# Reshaping a nanobody against 8-oxo-dGTP diphosphatase

Our target is a bacterial 8-oxo-dGTP diphosphatase.

Target sequence: MPFDVSIAMLGRHGRWLLQLRDDIDGIAAPGCWGLFGGHLESGETAEQALQRELIEEIGWCPANVRLWIRHSTAERTAHVFLGELQRDLHLLELNEGQDMVLASAAELRTGQILSPRLNELRPLAPTLKLLTGRLQDIQSD

Starting nanobody, numbered sequentially along the chain: QVQLVESGGGLVQAEGSLRLSCLVSGDISSIYYAGWYRQAPGKQREFVARINYRGRTLYADSVRGRFTISKDNSKKTLYLQMGSLQPEDTAVYYCRLKGNRSYWGQGTQVTVSS

Modelled complex:
């Protein structure tokens, strides 16, 4: 059965909040930069799932988000929401993943982002790589 | 496919202790963390405790210091040791495994009498 995930493009001052995924064999894109979020659970809307996942993963969620892109494959649909990161990075709790950073569109276009915690360059997960090609359409004002 | 079976619930007097177990079967190679949630009548399900794949634990403030989560990988079992139980801890307790998706058990009832 296909499944749904909700993920968040949270922006602040032209930079985007990324999660460095754990190095667990068997998960999607292990050790790569992605976005916070996760699977919808039974009875949730995509937005409800995003809010629950953000509280679990970083201890905070924005007051408002809007659906930006729905990306579907035969096996899953990703609901990509845009939101404003109105909290300093150091006040977020990293409860899932190895690291988190704010990255500019220019940094994202390089395809590799330095993890300060690991002192290593790590690649973008496939979905984040696709979304990077769409960032200029947002035009944050 | 992943299956979770909780056990160890029951009726206990206030200040008593219980140990919950969650037996896990199936492929768990892609699980980020395992944990316990609870749901009291008329309330939303709430987080209790979790342990990630590296052994790091996190507890809800309401249970910190009274409950201890642990796992035994050889027995594929997640535990919740509950001490100093109070009537407010009365709930159905659910085991959860979280990876790309969540897997939930059927729940086990814990009832703490005053």
């Amino acid at each position: 059965m296909p499944f749904d995930v909700s993920i968040a493009m949270l922006g602040r001052h032209g930079r985007w909040l990324l999660q460095l995924r754990d190095d667990i064999d068997g998960i999607a894109a292990p050790g790569c930069w992605g976005l916070f979020g996760g699977h919808l659970e039974s009875g949730e809307t995509a937005e409800q799932a995003l809010q629950r996942e953000l509280i679990e993963e970083i201890g905070w969620c924005p007051a408002n988000v809007r659906l930006w892109i729905r990306h579907s494959t035969a096996e899953r649909t990703a609901h990509v929401f845009l939101g404003e990161l109105q909290r300093d990075l150091h006040l977020l709790e990293l409860n899932e993943g190895q690291d988190m950073v704010l990255a500019s569109a220019a940094e994202l276009r390089t395809g590799q982002i330095l993890s300060p915690r690991l002192n290593e360059l790590r690649p973008l997960a496939p979905t984040l790589k696709l979304l990077t090609g769409r960032l200029q359409d947002i035009q944050s004002d | 496919q992943v299956q979770l079976v909780e056990s160890g619930g029951g009726l206990v007097q206030a200040e008593g202790s219980l140990r919950l177990s969650c037996l896990v079967s199936g492929d768990i190679s892609s699980i980020y963390y395992a944990g316990w949630y609870r749901q009291a009548p008329g309330k939303q399900r709430e987080f209790v405790a979790r342990i990630n794949y590296r052994g790091r634990t996190l507890y809800a403030d309401s249970v910190r210091g009274r409950f201890t989560i642990s796992k035994d990988n050889s027995k594929k079992t997640l535990y919740l040791q509950m001490g100093s139980l109070q009537p407010e801890d009365t709930a159905v307790y659910y085991c959860r495994l979280k990876g790309n998706r969540s897997y939930w058990g059927q729940g086990t009832q814990v009832t703490v009498s005053s």

Every structure and binding effect you will meet here is a computed prediction, and none has been measured.

## 1. Binder positions 32 and 58

We begin by swapping Tyr32 to Met in CDR1 and Leu58 to Asn in CDR2, and the modelled interface improves. Methionine gives up tyrosine's hydrogen bond to target Arg21, keeps the contacts with Ile24, Ile27 and Glu96, and reaches Asp22. Its flexible chain may fit these loops better. Position 58 only grazes target Asn95 either way, while binder Arg45 gains a salt bridge to target Glu41. We cannot divide the credit, and both swaps enter the working design.

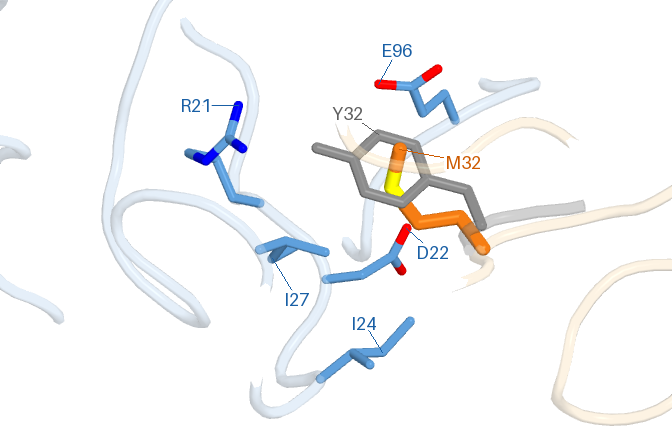
Tyr32 to Met beside target Arg21, Asp22, Ile24, Ile27 and Glu96, with the old side chain gray, the new one orange and the target blue. In every panel, a dashed line is a polar contact in that particular model; the description keeps to bonds found in a majority of the models.

## 2. Binder positions 31 and 33

With Ile31 to Leu and Tyr33 to Phe, both in CDR1, the modelled interface deteriorates. Locally, little moves: position 31 still brushes target Ile24, and the ring at 33 still rests against Glu96. Farther away, binder Tyr53 loses its hydrogen bond to target Asp22, and binder Lys98 its salt bridge to target Glu53. Perhaps the pose shifts subtly. We keep neither swap.

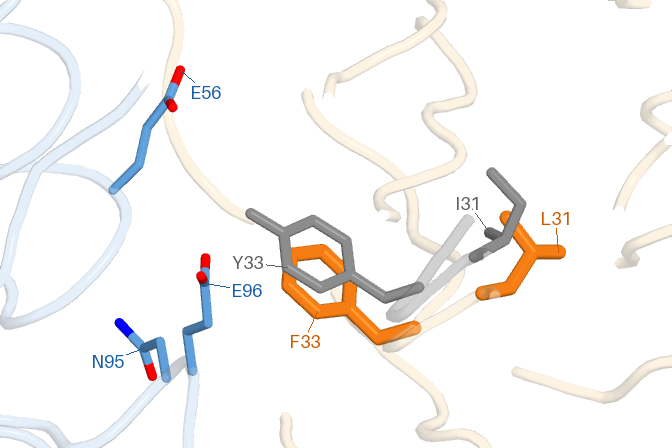
Tyr33 to Phe and Ile31 to Leu, with target Glu56, Asn95 and Glu96.

## 3. Binder positions 30 and 100

Next come Ser30 to Ala in CDR1 and Asn100 to Ile in CDR3. The modelled interface deteriorates. Notice what these polar residues were doing: serine hydrogen-bonded to the target backbone at Asp25, and asparagine at Gly26 and Ala28. Neither replacement side chain can do that, and position 100's backbone bond to target His39 goes too. Leaving that loop backbone unpartnered is a plausible cost, so we move on without them.

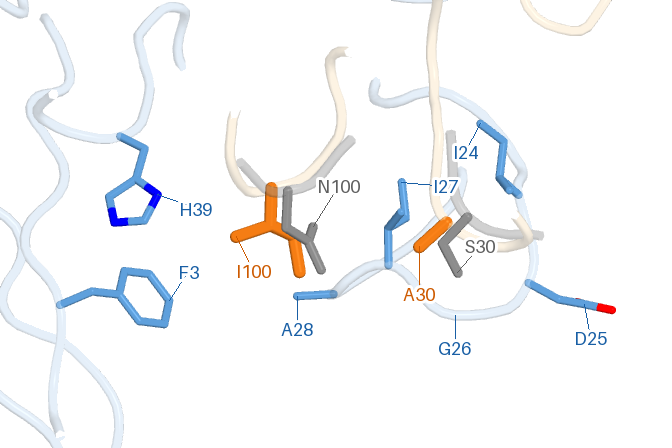
Asn100 to Ile and Ser30 to Ala, with target Ile24 through Ala28 and His39.

## 4. Binder position 30

Now take Ser30 to Leu alone. The modelled interface deteriorates sharply, with no reliable pose emerging. Serine sits against target Gly26 while bonding to the Asp25 backbone, and I would infer that a branched, greasy side chain is hard to accommodate there. Serine stays.

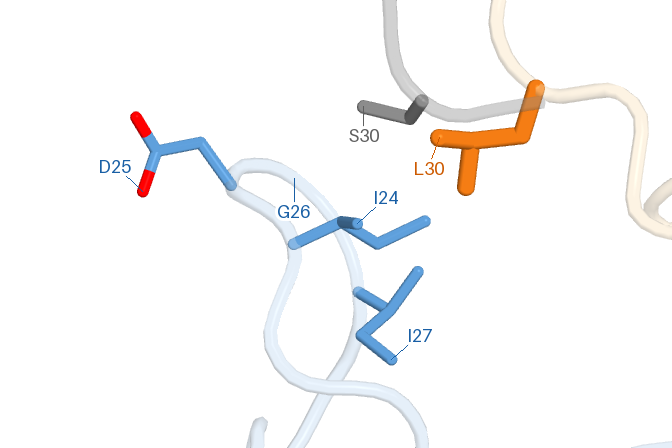
Ser30 to Leu, with target Ile24, Asp25, Gly26 and Ile27.

## 5. Binder positions 53 and 98

This mutant combines Tyr53 to Gln in CDR2 with Lys98 to Tyr in CDR3, and the modelled interface deteriorates severely. The binder cannot be placed with confidence, so consider what was removed. Tyr53 hydrogen-bonded to target Asp22 and lay against Ile24. Lys98 formed salt bridges with target Glu53, Glu57 and Glu96, an acidic cluster whose charge tyrosine cannot balance. Either loss could matter, and both swaps are dropped.

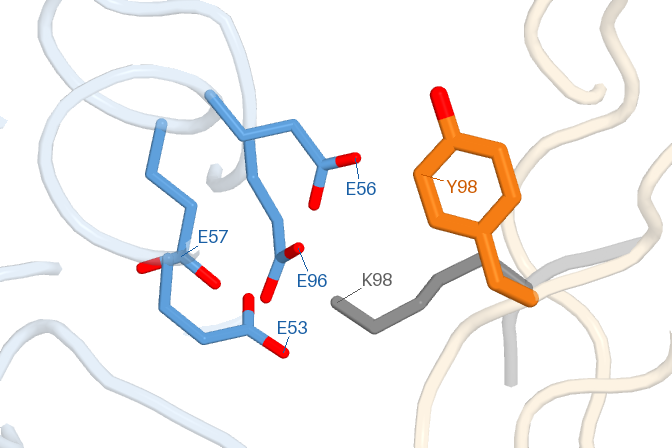
Lys98 to Tyr, laid onto the earlier design's pose, with target Glu53, Glu56, Glu57 and Glu96.

## 6. Binder positions 29 and 31

After Ser29 to Thr and Ile31 to Phe in CDR1, the modelled interface is essentially unchanged. Position 29 loses a faint contact with target Ile24 and Asp25, and even phenylalanine at 31 only skims Ile24. Both seem to lie at the margin. The working design stays as it is.

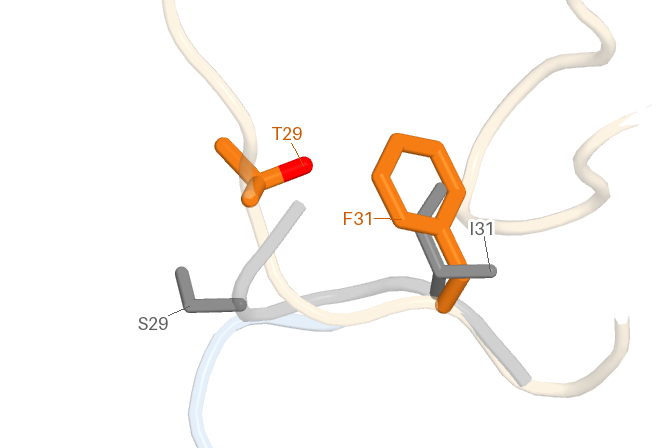
Ser29 to Thr and Ile31 to Phe, with the old binder laid onto the new pose and no target residue near enough to draw.

## 7. Binder position 30

What about Ser30 to Arg? The modelled interface deteriorates. You might expect a salt bridge with target Asp25, but none appears. Arginine touches target Gly26 and forfeits serine's hydrogen bond, while binder Asn100 loses its hold on target Ile27 and Ala28. The long chain may disturb how both binder loops sit, and we discard it.

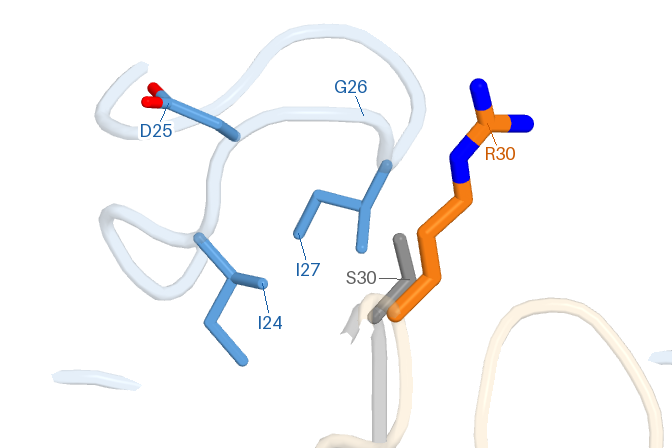
Ser30 to Arg, with target Ile24, Asp25, Gly26 and Ile27.

## 8. Binder position 100

We swap Asn100 to Asp in CDR3, and the modelled interface improves. The shape is nearly identical, so the contacts with target Ile27, Ala28 and His39 survive, although the hydrogen bond to Gly26 goes. The new negative charge forms a salt bridge with target Arg21, which probably explains the gain. Binder Arg50 also picks up a hydrogen bond to target Asn95. Asp100 joins the working design.

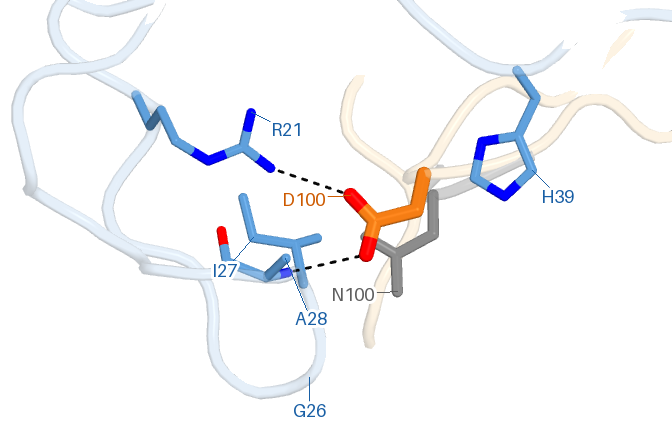
Asn100 to Asp, with target Arg21, Gly26, Ile27, Ala28 and His39.

## 9. Binder positions 50 and 54

In CDR2, Arg50 to Phe together with Arg54 to Tyr makes the modelled interface deteriorate badly. Phe50 still meets target Asn95 but cannot hydrogen-bond to it. Tyr54 settles against target Asp22 and Gln98, while binder Tyr53 loses its grip on Asp22. New hydrogen bonds elsewhere do not compensate. Removing positive charge near an acidic surface may also hurt. Both arginines stay.

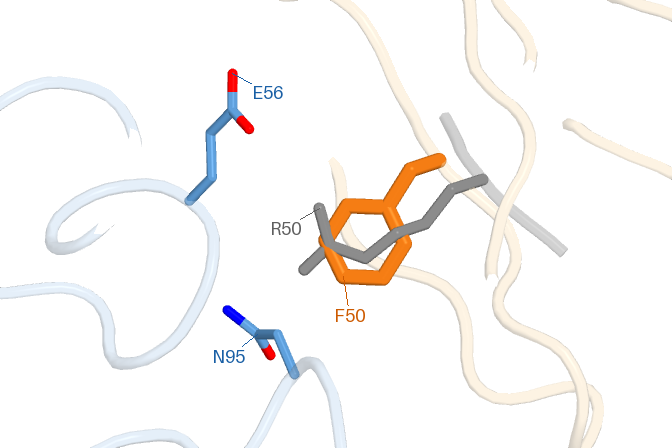
Arg50 to Phe, with target Glu56 and Asn95.

## 10. Binder position 30

Here the swap is Ser30 to Gly, and the modelled interface improves. Serine's hydrogen bond gives way to one made directly between the binder backbone and that of target Asp25. With no side chain and more torsional freedom, glycine plausibly lets the loops meet comfortably. We carry it forward, even though binder Met32 loses contact with target Ile24.

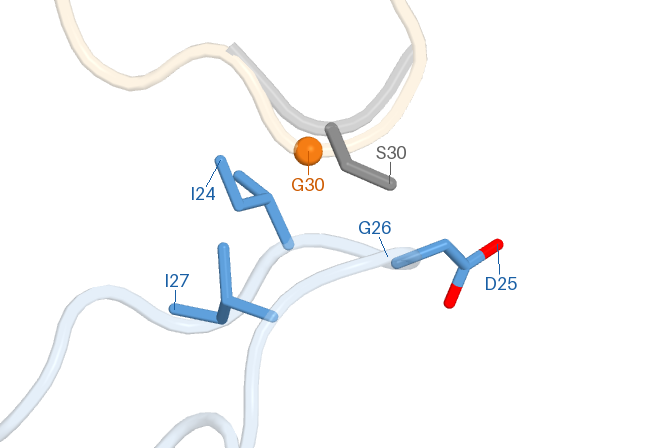
Ser30 to Gly, with target Ile24, Asp25, Gly26 and Ile27.

## 11. Binder positions 29 and 58

Ser29 to Thr in CDR1, now paired with Asn58 to Thr in CDR2, leaves the modelled interface about the same. Thr29 leans on target Asp25, while position 58 loses its passing contact with target Asn95. These look like small exchanges at the rim, and we adopt neither.

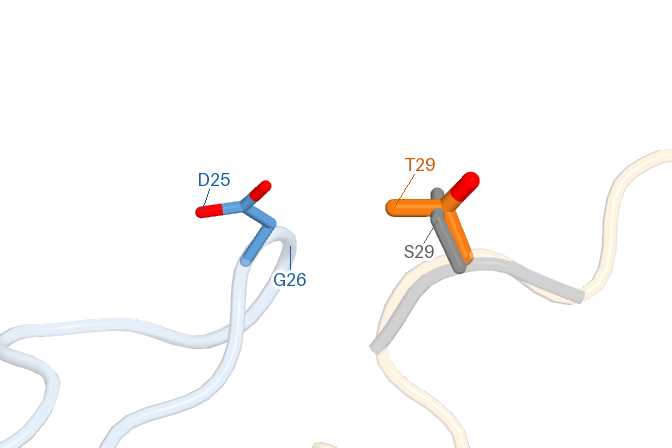
Ser29 to Thr, with target Asp25 and Gly26.

## 12. Binder positions 98 and 100

Within CDR3, we try Lys98 to Leu and Asp100 to Asn. The modelled interface deteriorates drastically, and no dependable pose remains. Neutral replacements cannot keep Lys98's salt bridges to target Glu53 and Glu96, or Asp100's to target Arg21. Since earlier designs docked with Asn100, I suspect the lysine is the larger loss, though it is not tested alone. We retain both charges.

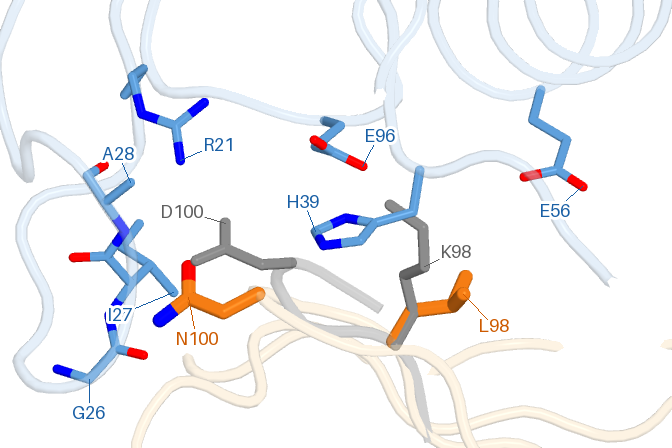
Asp100 to Asn and Lys98 to Leu, laid onto the earlier design's pose, with target Arg21, Ile27, His39, Glu56 and Glu96.

## 13. Binder positions 28 and 33

Back in CDR1, the mutant carries Ile28 to Val and Tyr33 to Trp. The modelled interface improves. Position 28 has no lasting target contact before or after. Tyrosine at 33 simply rested against target Glu96, whereas tryptophan hydrogen-bonds to it and extends to Glu56 on a target helix. A broad ring with a hydrogen-bond donor seems suited to this spot, although the swaps are not separated. Both enter the working design.

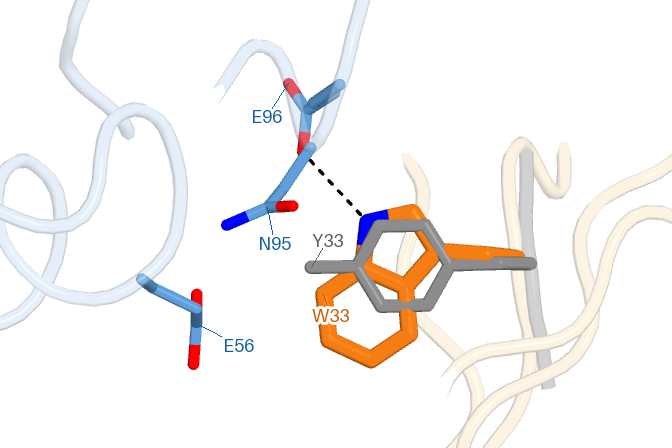
Tyr33 to Trp, with target Glu56, Asn95 and Glu96.

## 14. Binder positions 54 and 101

When we combine Arg54 to Tyr in CDR2 with Arg101 to Ser in CDR3, the modelled interface deteriorates. Tyr54 bonds to the target's Asp23 backbone and lies against Gln98, but binder Tyr53 again lets go of target Asp22, hinting that the neighboring rings compete. Short Ser101 hardly reaches target His39, and binder Arg96 loses its salt bridge to target Glu41. Neither swap is kept.

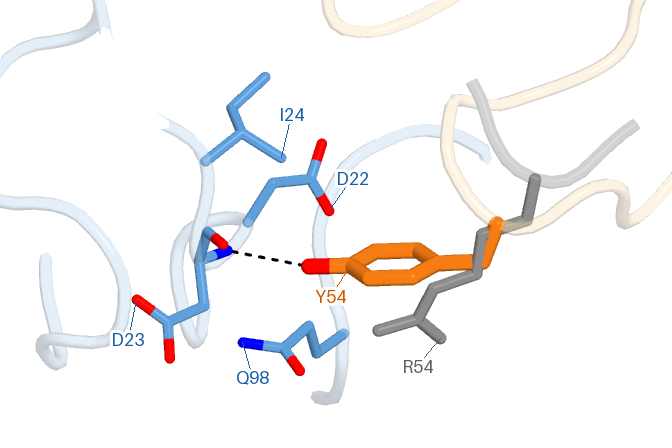
Arg54 to Tyr, with target Asp22, Asp23, Ile24 and Gln98.

## 15. Binder positions 53 and 54

Staying in CDR2, we make Tyr53 to Asp and Arg54 to Glu, and see the modelled interface deteriorate. Neither new residue holds on to the target, so tyrosine's contacts with target Asp22 and Ile24 vanish. That loop also carries Asp23 and Asp25, making charge repulsion a likely contributor. We set this mutant aside.

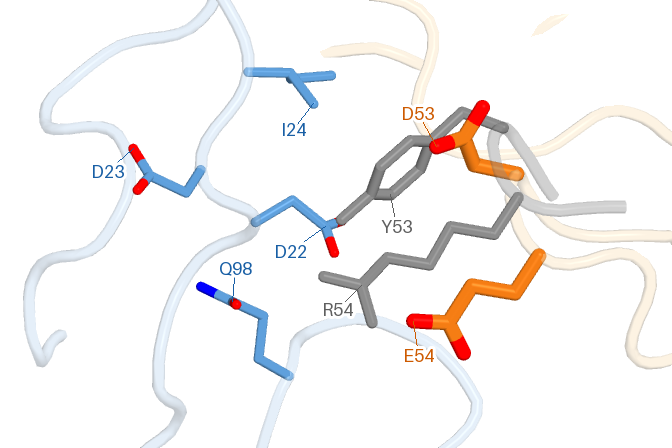
Tyr53 to Asp and Arg54 to Glu, with target Asp22, Asp23, Ile24 and Gln98.

## 16. Binder position 102

With Ser102 to Ala in CDR3, the modelled interface improves. Both residues only brush target Glu41, so the local contacts do not explain it. Elsewhere, binder Trp33 settles against target Glu96 and binder Lys98 gains a salt bridge to target Glu56, suggesting an indirect effect. Ala102 goes into the working design.

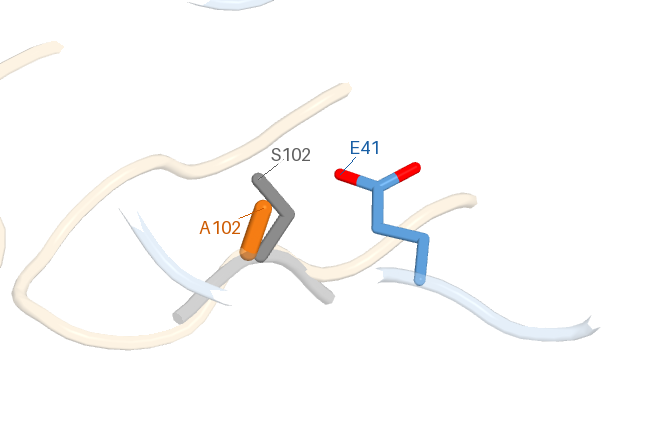
Ser102 to Ala, with target Glu41.

## 17. Binder positions 30 and 101

Now consider Gly30 to Phe in CDR1 with Arg101 to Thr in CDR3. The modelled interface deteriorates steeply. Phenylalanine reaches target Ile24, but the backbone bond to Asp25 is gone, and threonine scarcely meets target His39. Binder Met32, Trp33 and Lys98 lose contacts too, as though the pose were nudged out of place. We keep neither swap.

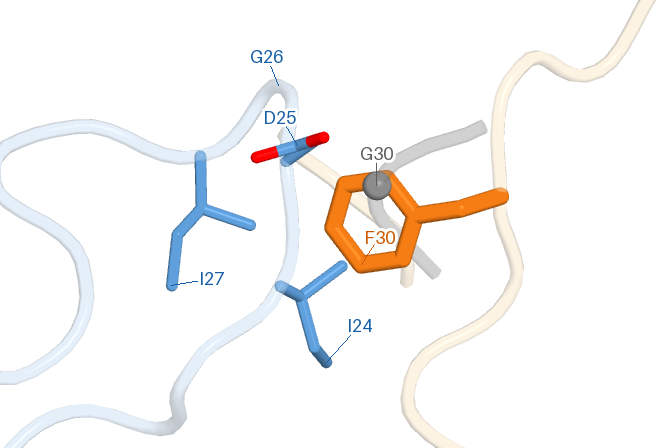
Gly30 to Phe, with target Ile24, Asp25, Gly26 and Ile27.

## 18. Binder position 30

For Gly30 to Gln on its own, the modelled interface deteriorates. Glutamine only skirts target Ile24 through Ile27, and the backbone bond to Asp25 disappears, although binder Met32 regains target Ile24. Even a flexible, polar chain appears to get in the way. Glycine stays.

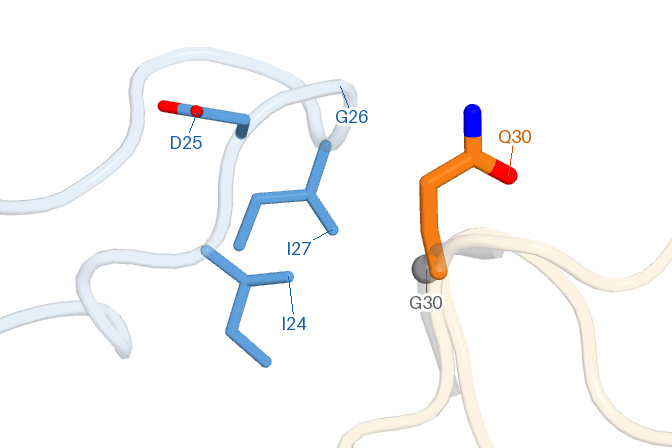
Gly30 to Gln, with target Ile24, Asp25, Gly26 and Ile27.

## What this target asks of a binder

The best design is mutant 16, carrying Ile28 to Val, Ser30 to Gly, Tyr32 to Met, Tyr33 to Trp, Leu58 to Asn, Asn100 to Asp and Ser102 to Ala. Its modelled interface is confidently predicted and greatly improved over the start.

Final sequence: QVQLVESGGGLVQAEGSLRLSCLVSGDVSGIMWAGWYRQAPGKQREFVARINYRGRTNYADSVRGRFTISKDNSKKTLYLQMGSLQPEDTAVYYCRLKGDRAYWGQGTQVTVSS

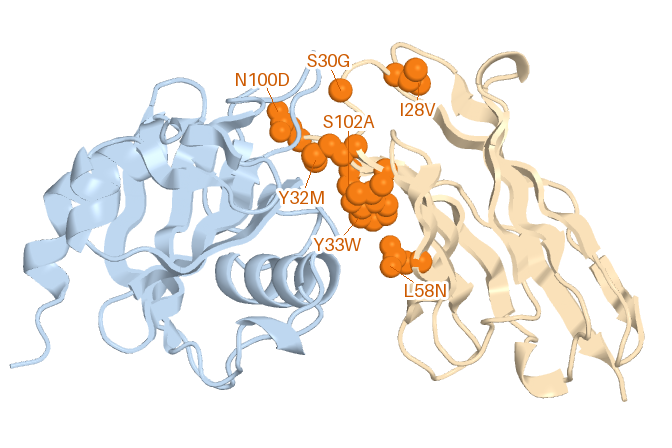
The final complex, with the target pale blue, the binder pale orange and side chains that differ from the start as orange spheres.

So what do the predictions favor? First, matched charges. Binder Lys98 engages target Glu53, Glu56, Glu57 and Glu96, binder Arg96 pairs with target Glu41 and Glu56, and binder Asp100 answers target Arg21.

Second, they favor a close fit to the target loop from Asp22 to Ala28: glycine at binder position 30 for a backbone bond, flexible methionine at 32, and tyrosine at 53 to bond with target Asp22.

Third, they favor tryptophan at binder position 33, between target Glu56 and Glu96, with binder Arg50 against target Asn95 and binder Arg101 against target His39, though these were tested only in paired swaps. Alanine at binder position 102 is preferred to serine, and position 29 appears tolerant of threonine.

The predictions argue against bulk at binder position 30 and, on the evidence of paired swaps, against uncharged residues at 98, a hydrophobic one at 100, tyrosine at 54, and acids at 53 and 54 facing the target's aspartate-rich loop.